# Minibinder mutations against a Bacteroidales leucine-rich repeat protein

The target was a leucine-rich repeat domain-containing protein from Bacteroidales.

Target sequence: MKKTLLVIFITLFSCLYLFSQNEVITEEPPSLRPLLVDTTDCCVDCAMEMQFQSIEKALANKENVHCLVLSFSSPKYTAIPKEVAQFQHLTCLDISFNRVAVIPEEILQCQQLYCLDLSGNHYLQDLPKFLKQLPNLKVIRLLDMTLWSSAKKQQLKKDFEGIYLEFE

Starting binder: SMTKKEKTIKHINYARRNLNRPKARGAPLEDFINLLGFVLRLKEKNTVDSPEVDRLFKDLIDAIIEAIKKF

Predicted starting complex, target first:
Amino acid sequence: MKKTLLVIFITLFSCLYLFSQNEVITEEPPSLRPLLVDTTDCCVDCAMEMQFQSIEKALANKENVHCLVLSFSSPKYTAIPKEVAQFQHLTCLDISFNRVAVIPEEILQCQQLYCLDLSGNHYLQDLPKFLKQLPNLKVIRLLDMTLWSSAKKQQLKKDFEGIYLEFE
Amino acid sequence: SMTKKEKTIKHINYARRNLNRPKARGAPLEDFINLLGFVLRLKEKNTVDSPEVDRLFKDLIDAIIEAIKKF
């Protein structure tokens, strides 16, 4: 009885949620709205079973890793880990508020990577141009890059045409 | 397409999610100090005149300070 009521409630809530989206002008398929959604939050669209918060757990479950959230890690990452190359389904990497100074070319193995969050990595001195080789990369979040001048940010926008660089 | 208010709320929510991650993992004091610094700089640059945004900033800052007090 209790399980039956819970299943009914979840089903009705899901239907009401979908119905509500149908009455809203902004109800678009996820593939048509990724730029709007992803410019608001890099890893928000991941189902919980596809989101991982540690490299160790992600490596134990490589085939299901779509979102890797390593923000505010302890100890701090000084580089994007080369192990990300093993996550062939990775669409979102959040490594914000670490000490990343090096982005390894191994990230190019993540062919489905759509959004990269590098916000608050104050030791990162540049954004390597090889990131433009990622065929699906559309958003790089760069909030709180306090040591980067306005001139540097403008030059990066020109260098990375076709990728949205979110500085603010 | 996105208003300044919506973008500001987006950034507040982003910071709130990051607050939950460090807190859940037993994060060191440094992480909460850094997050507070980010939120205070975000608030300093805010140009949206909205009681809702003001309340969201206050609630977030208070929550970060409460996390810091536990050290």

All structures were computer models, and the effects on binding were predicted from them rather than measured.

## Around the target's Phe72

R21Y made a far poorer predicted binder than the starting design. Arg21, in binder helix 1, had rested against the target's Val69, whereas tyrosine only grazed its Gln51 and Gln53, and the binder shifted. A rigid ring may have fitted less well than a long, flexible side chain.

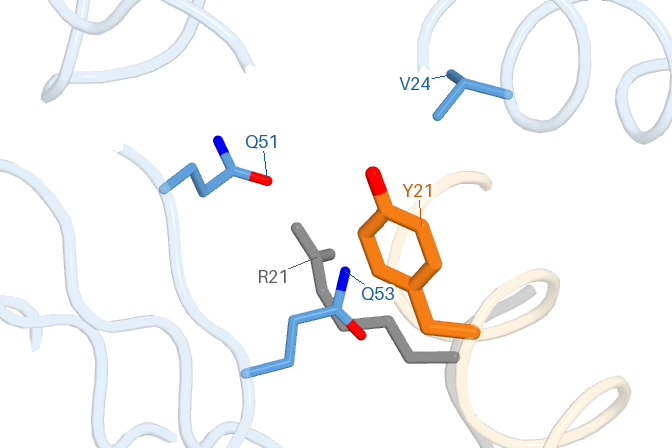
R21Y near target Gln51 and Gln53, with the old side chain gray, the new one orange and target residues blue. Throughout, dashed lines are the polar contacts of just the one model drawn; a bond that most other predictions lack is treated as absent in the text.

With R21H/D31K, predicted binding was also greatly reduced. The mutant could not be placed reliably, so its contacts were unknown. Besides replacing Arg21, it removed helix 2's Asp31, which had touched the target's Phe72 and formed a salt bridge with its Lys76. Charge repulsion was a possible cause.

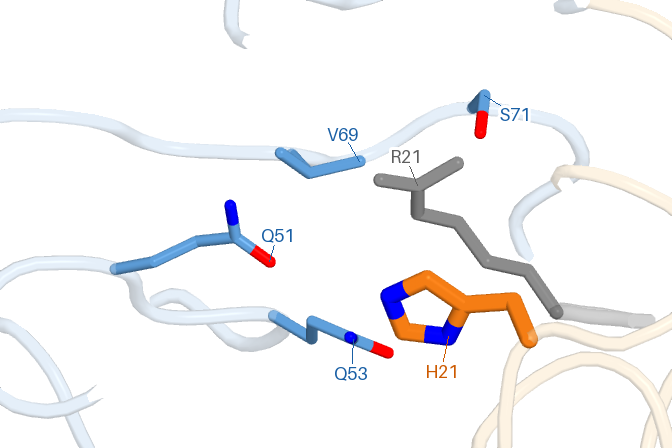
R21H overlaid on the earlier pose, with target Gln53, Val69 and Ser71.

Computed binding went up sharply with N34E. Asn34 in helix 2 had hardly reached the target's Phe72, while glutamate lay against both Phe72 and Phe97, probably helped by its extra methylene. Binder Lys7, His11 and Arg21 also gained hydrogen bonds. This became the best design so far.

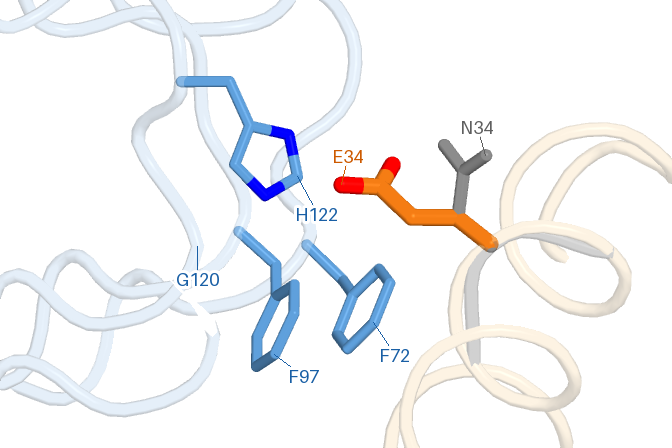
N34E beside target Phe72 and Phe97.

R25H/L35W ranked far below that design. Histidine lost the hydrogen bond from helix 1's Arg25 to the backbone of target Phe72. Tryptophan in helix 2 reached Phe97 as well as Phe72, but the binder moved and Arg17 lost its salt bridge to target Asp41. The larger ring may have crowded the interface, though it was not tested alone.

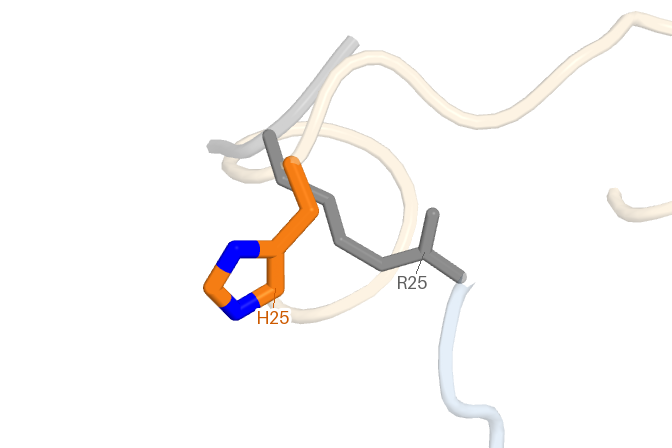
R25H, with no target residue near enough to draw.

## The periphery and the helical face

K45R/E52K/F71Q left predicted binding essentially unchanged and was not kept. These positions, in helix 2, helix 3 and the binder's tail, made no lasting target contact before or after.

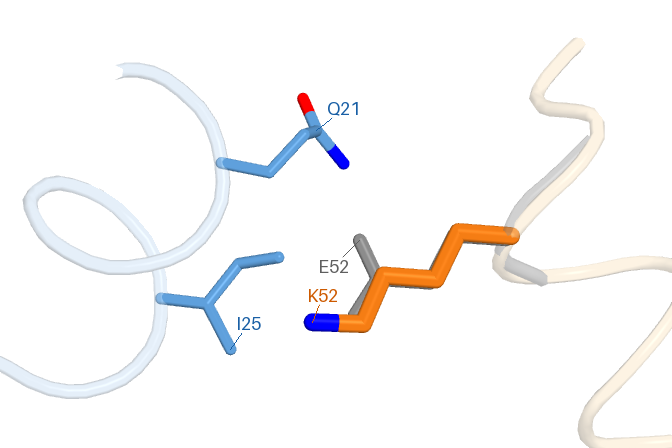
E52K with target Gln21 and Ile25.

The K7Y/D31I/E34Y mutant was a much poorer predicted binder, with no dependable pose. It replaced helix 1's Lys7, which had hydrogen-bonded to the target's Tyr164 and Glu168 backbone, along with both acidic residues beside target Phe72. Losing the bridge from Asp31 to target Lys76 may have contributed, but the effects could not be separated.

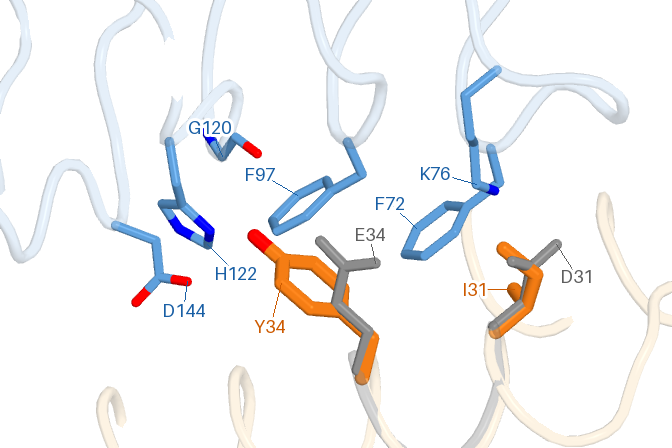
E34Y and D31I overlaid on the earlier pose, with target Phe72, Lys76 and Phe97.

N18K/R21F/R25I ranked about level with the best design so far and was set aside. Phe21 and Ile25 gave up the arginines' hydrogen bonds to the target. However, where helix 1's Asn18 had bonded to target Ser71, lysine bridged to Asp94 and bonded to Ser96 while still touching Phe72. These gains may have offset the losses, and neither arginine was indispensable in this shifted pose.

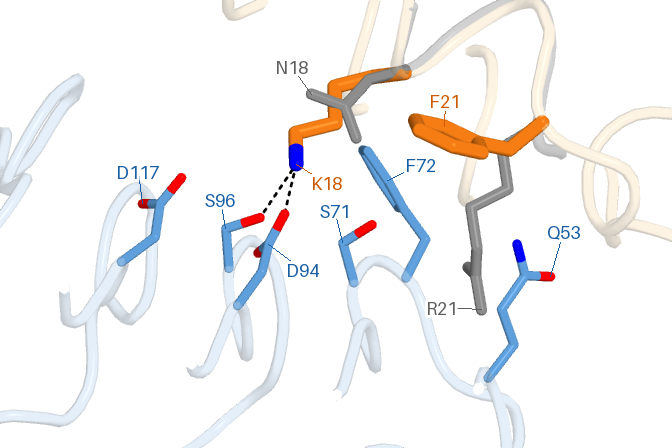
N18K and R21F with target Ser71, Phe72, Asp94 and Ser96.

L35S alone sent computed binding down steeply. Serine still touched the target's Phe72, but the binder shifted and His11 and Arg21 lost hydrogen bonds. A small polar side chain probably could not cover the ring or support the helices as leucine had.

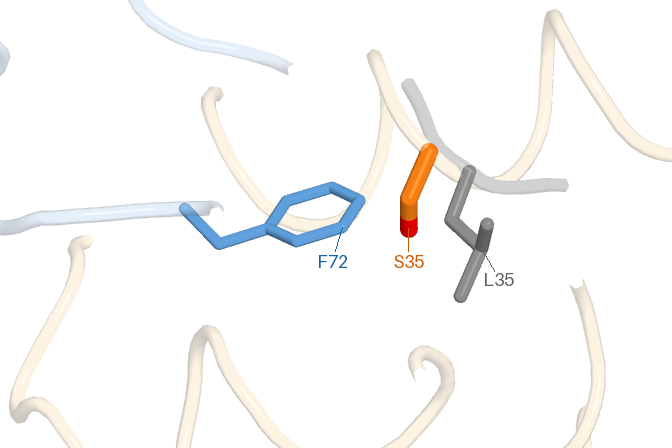
L35S next to target Phe72.

## Helix 1 and the target's strands

Predicted binding was strongly reduced by Y14H/L35I/D49E. Tyr14 in helix 1 had hydrogen-bonded to the target's Ser96 and Asp117 and packed against Phe97, Arg141 and Leu143. The shorter histidine kept Asp117 and Arg141 and touched Asp41, but lost the rest, a plausible cause of the drop. Ile35 still met target Phe72, and loop position 49 stayed clear of the target.

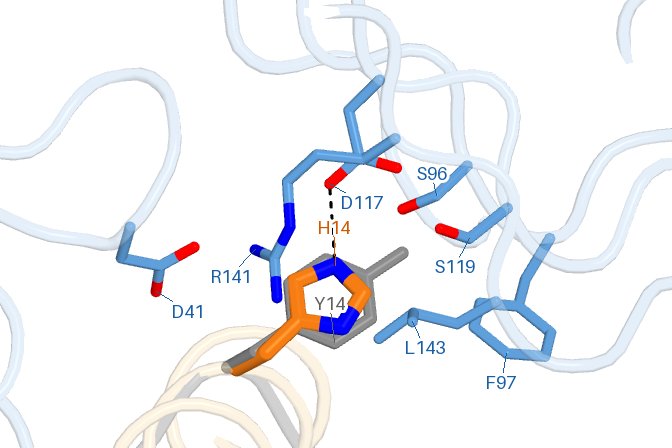
Y14H among target Ser96, Phe97, Asp117, Arg141 and Leu143.

H11N/N18L improved predicted binding and became the best design so far. Leu18 traded a hydrogen bond to target Ser71 for packing against both Phe72 and Phe97, chemistry well suited to that aromatic patch. Asn11 only brushed the target's Leu143, Glu166 and Glu168, which histidine had engaged, but the pose shifted and binder Lys7 gained a salt bridge to Glu166. Either mutation could have driven the gain.

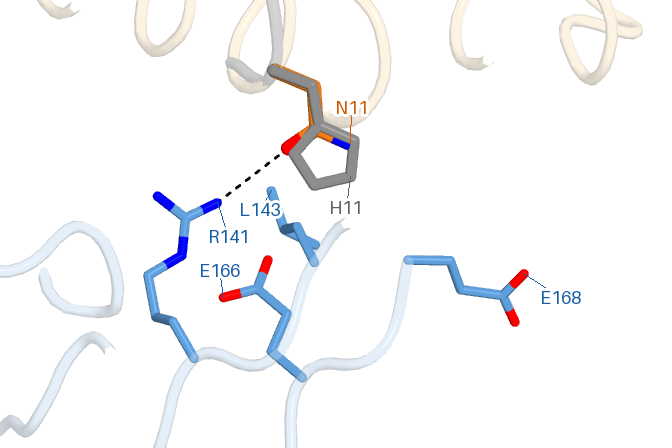
H11N near target Arg141, Leu143, Glu166 and Glu168.

S1M/T8I/D59E made no real difference to predicted binding and was dropped. The pose moved, but these sites at the N-terminus and in helices 1 and 3 remained without stable target contacts.

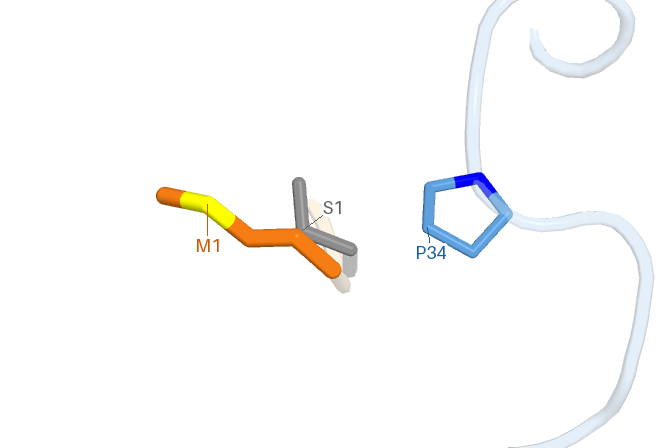
S1M with target Pro34.

Y14M/E34Y/K69M ranked much lower. Methionine touched only the target's Phe97 and could not reproduce Tyr14's hydrogen bonds. Tyr34 bonded to target His122 and the Gly120 backbone, but gave up glutamate's Phe72 contact and its salt bridge to Arg99. Position 69 in helix 3 touched nothing on the target, so the other two mutations were the likelier causes.

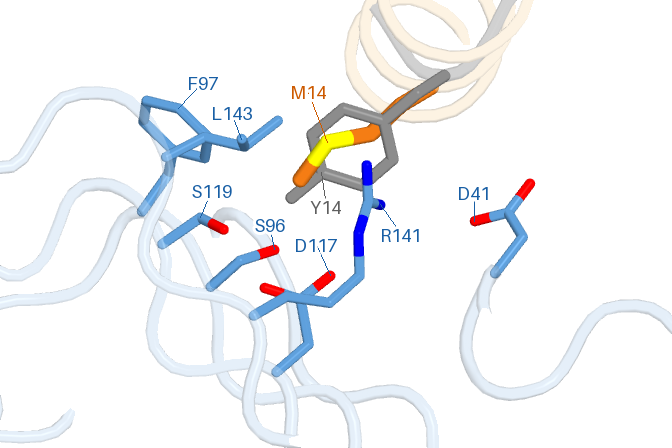
Y14M with target Ser96, Phe97 and Asp117.

## Helix 2 and its neighbours

Computed binding fell a long way with R25K/F38V/L40M. Phe38 in helix 2 had spanned the target's Phe97, Leu143 and Asp144, while valine reached only Phe97, presumably leaving that surface poorly covered. Lys25 lost arginine's bond to the target's Phe72 backbone, and position 40 stayed off the interface.

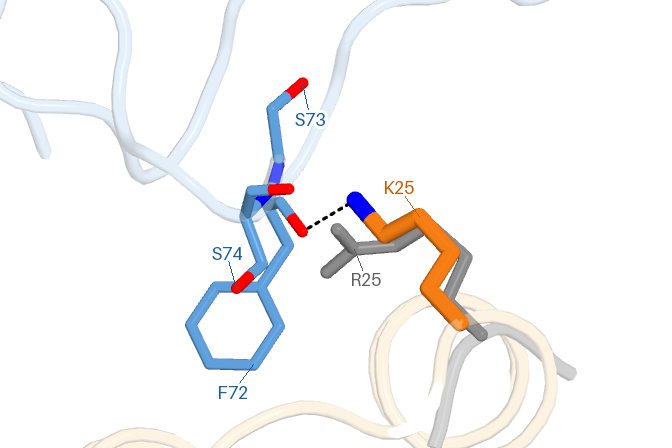
R25K near target Phe72, Ser73 and Ser74.

Predicted binding held steady with I33V/K69E, which was not carried forward. Neither site, in helices 2 and 3 respectively, engaged the target in either form.

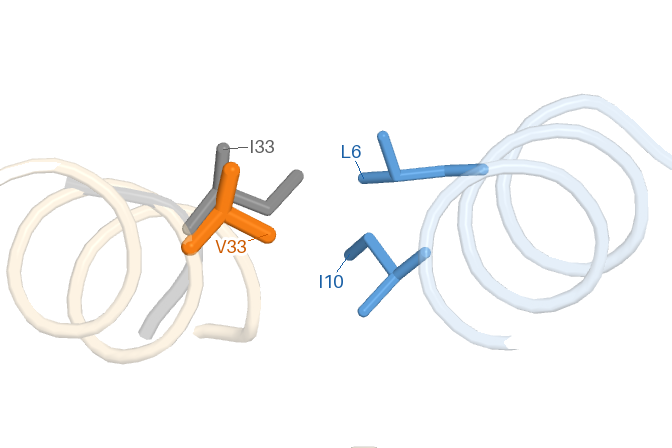
I33V with target Leu6 and Ile10.

## Charged edges and the aromatic centre

K10Y/R17K, both in helix 1, gave a poorer predicted binder. Tyr10 hydrogen-bonded to the target's Arg141 and removed a positive charge from beside it, but forfeited lysine's salt bridges to Asp38 and Glu166. Lys17 lost arginine's bridge to target Asp41. The lost charge pairs seemed to outweigh the relief from repulsion.

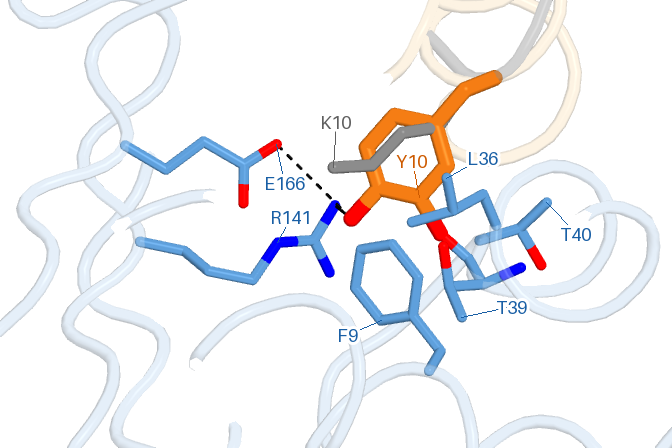
K10Y among target Thr40, Arg141 and Glu166.

For Y14H/F38Y/K58L, predicted binding was greatly reduced. His14 touched only the target's Phe97, without tyrosine's hydrogen bonds, and Tyr38 kept Phe97 and Asp144 but lost Leu143. Leu58 in helix 3 picked up target Gln21 and Glu23 in the shifted pose. Again, a large drop accompanied the loss of Tyr14, although that change was never isolated.

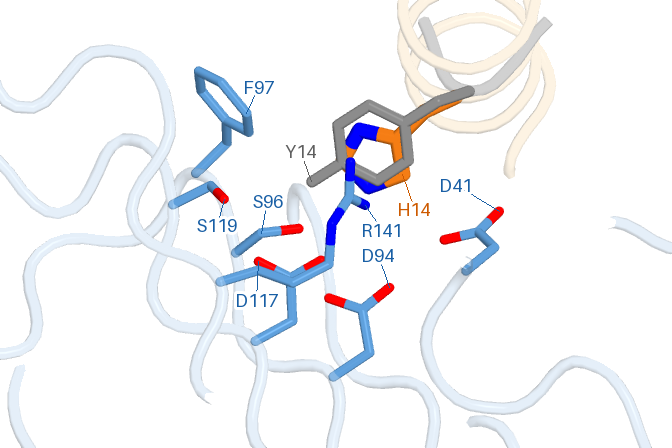
Y14H with target Ser96, Phe97 and Asp117.

P22L/K45R/D59E ranked higher and became the best design so far. Leu22 touched the target's Phe72 as proline had, and may have suited helix 1 better. Arg45 formed a salt bridge to target Glu168 where lysine had made no lasting contact, while Glu59 stayed off the interface. K45R and D59E had each appeared in neutral mutants, hinting at a role for Leu22 or the combination.

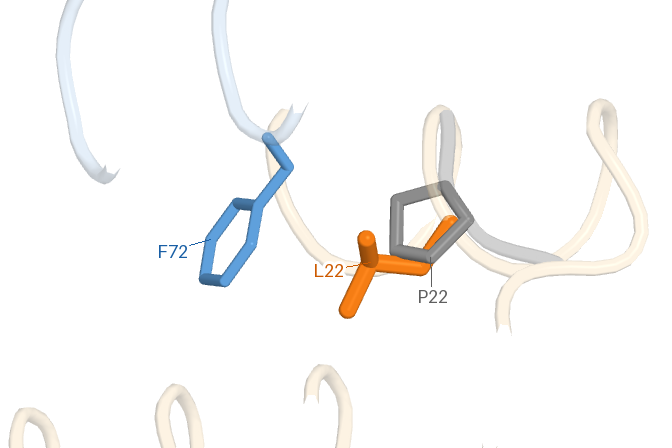
P22L against target Phe72.

S1M/L18H/D62E was about as good a predicted binder and was not adopted. His18 preserved leucine's packing on the target's Phe72 and Phe97, suggesting that covering the rings mattered more than being aliphatic. Met1 gained a contact with target Leu35, and position 62 in helix 3 made none.

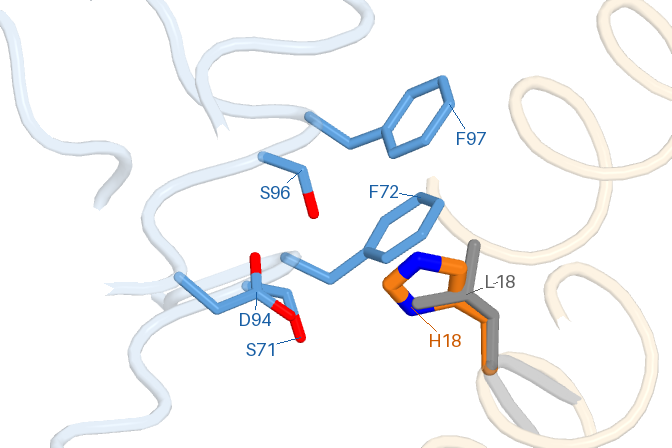
L18H beside target Phe72 and Phe97.

## What the target wants

The best design overall carried H11N/N18L/P22L/N34E/K45R/D59E. It was a far better predicted binder than the start, with a confidently modelled interface.

Final binder: SMTKKEKTIKNINYARRLLNRLKARGAPLEDFIELLGFVLRLKERNTVDSPEVDRLFKELIDAIIEAIKKF

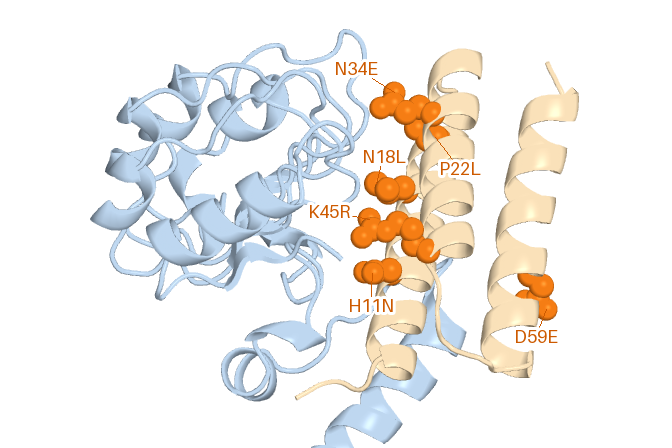
The final complex, with the target pale blue, the binder pale orange and mutated side chains as orange spheres.

The predictions favored close coverage of the target's Phe72 and Phe97 by binder positions 18, 22, 34, 35 and 38. Leucine or histidine served at 18, and leucine at 22 and 35. Glutamate at 34, the only gain traced to a single mutation, combined packing with a salt bridge to target Arg99. Phe38 extended the coverage to target Leu143, while Tyr14 supplied both a ring and a hydroxyl reaching the target's Ser96 and Asp117.

Around this centre, the models favored complementary charges: binder Lys10, Arg17, Arg41 and Arg45 facing target Glu166, Asp41, Asp144 and Glu168 respectively, and binder Asp31 facing target Lys76. Binder Lys7, Asn11, Arg21 and Arg25 added hydrogen bonds.

The predictions argued against serine at 35 and against tyrosine at 21 on its own. Every mutant that replaced Tyr14, Asp31, Glu34, Leu35 or Phe38 ranked far lower, though most carried other mutations too. Changes confined to positions away from the target brought no predicted gain.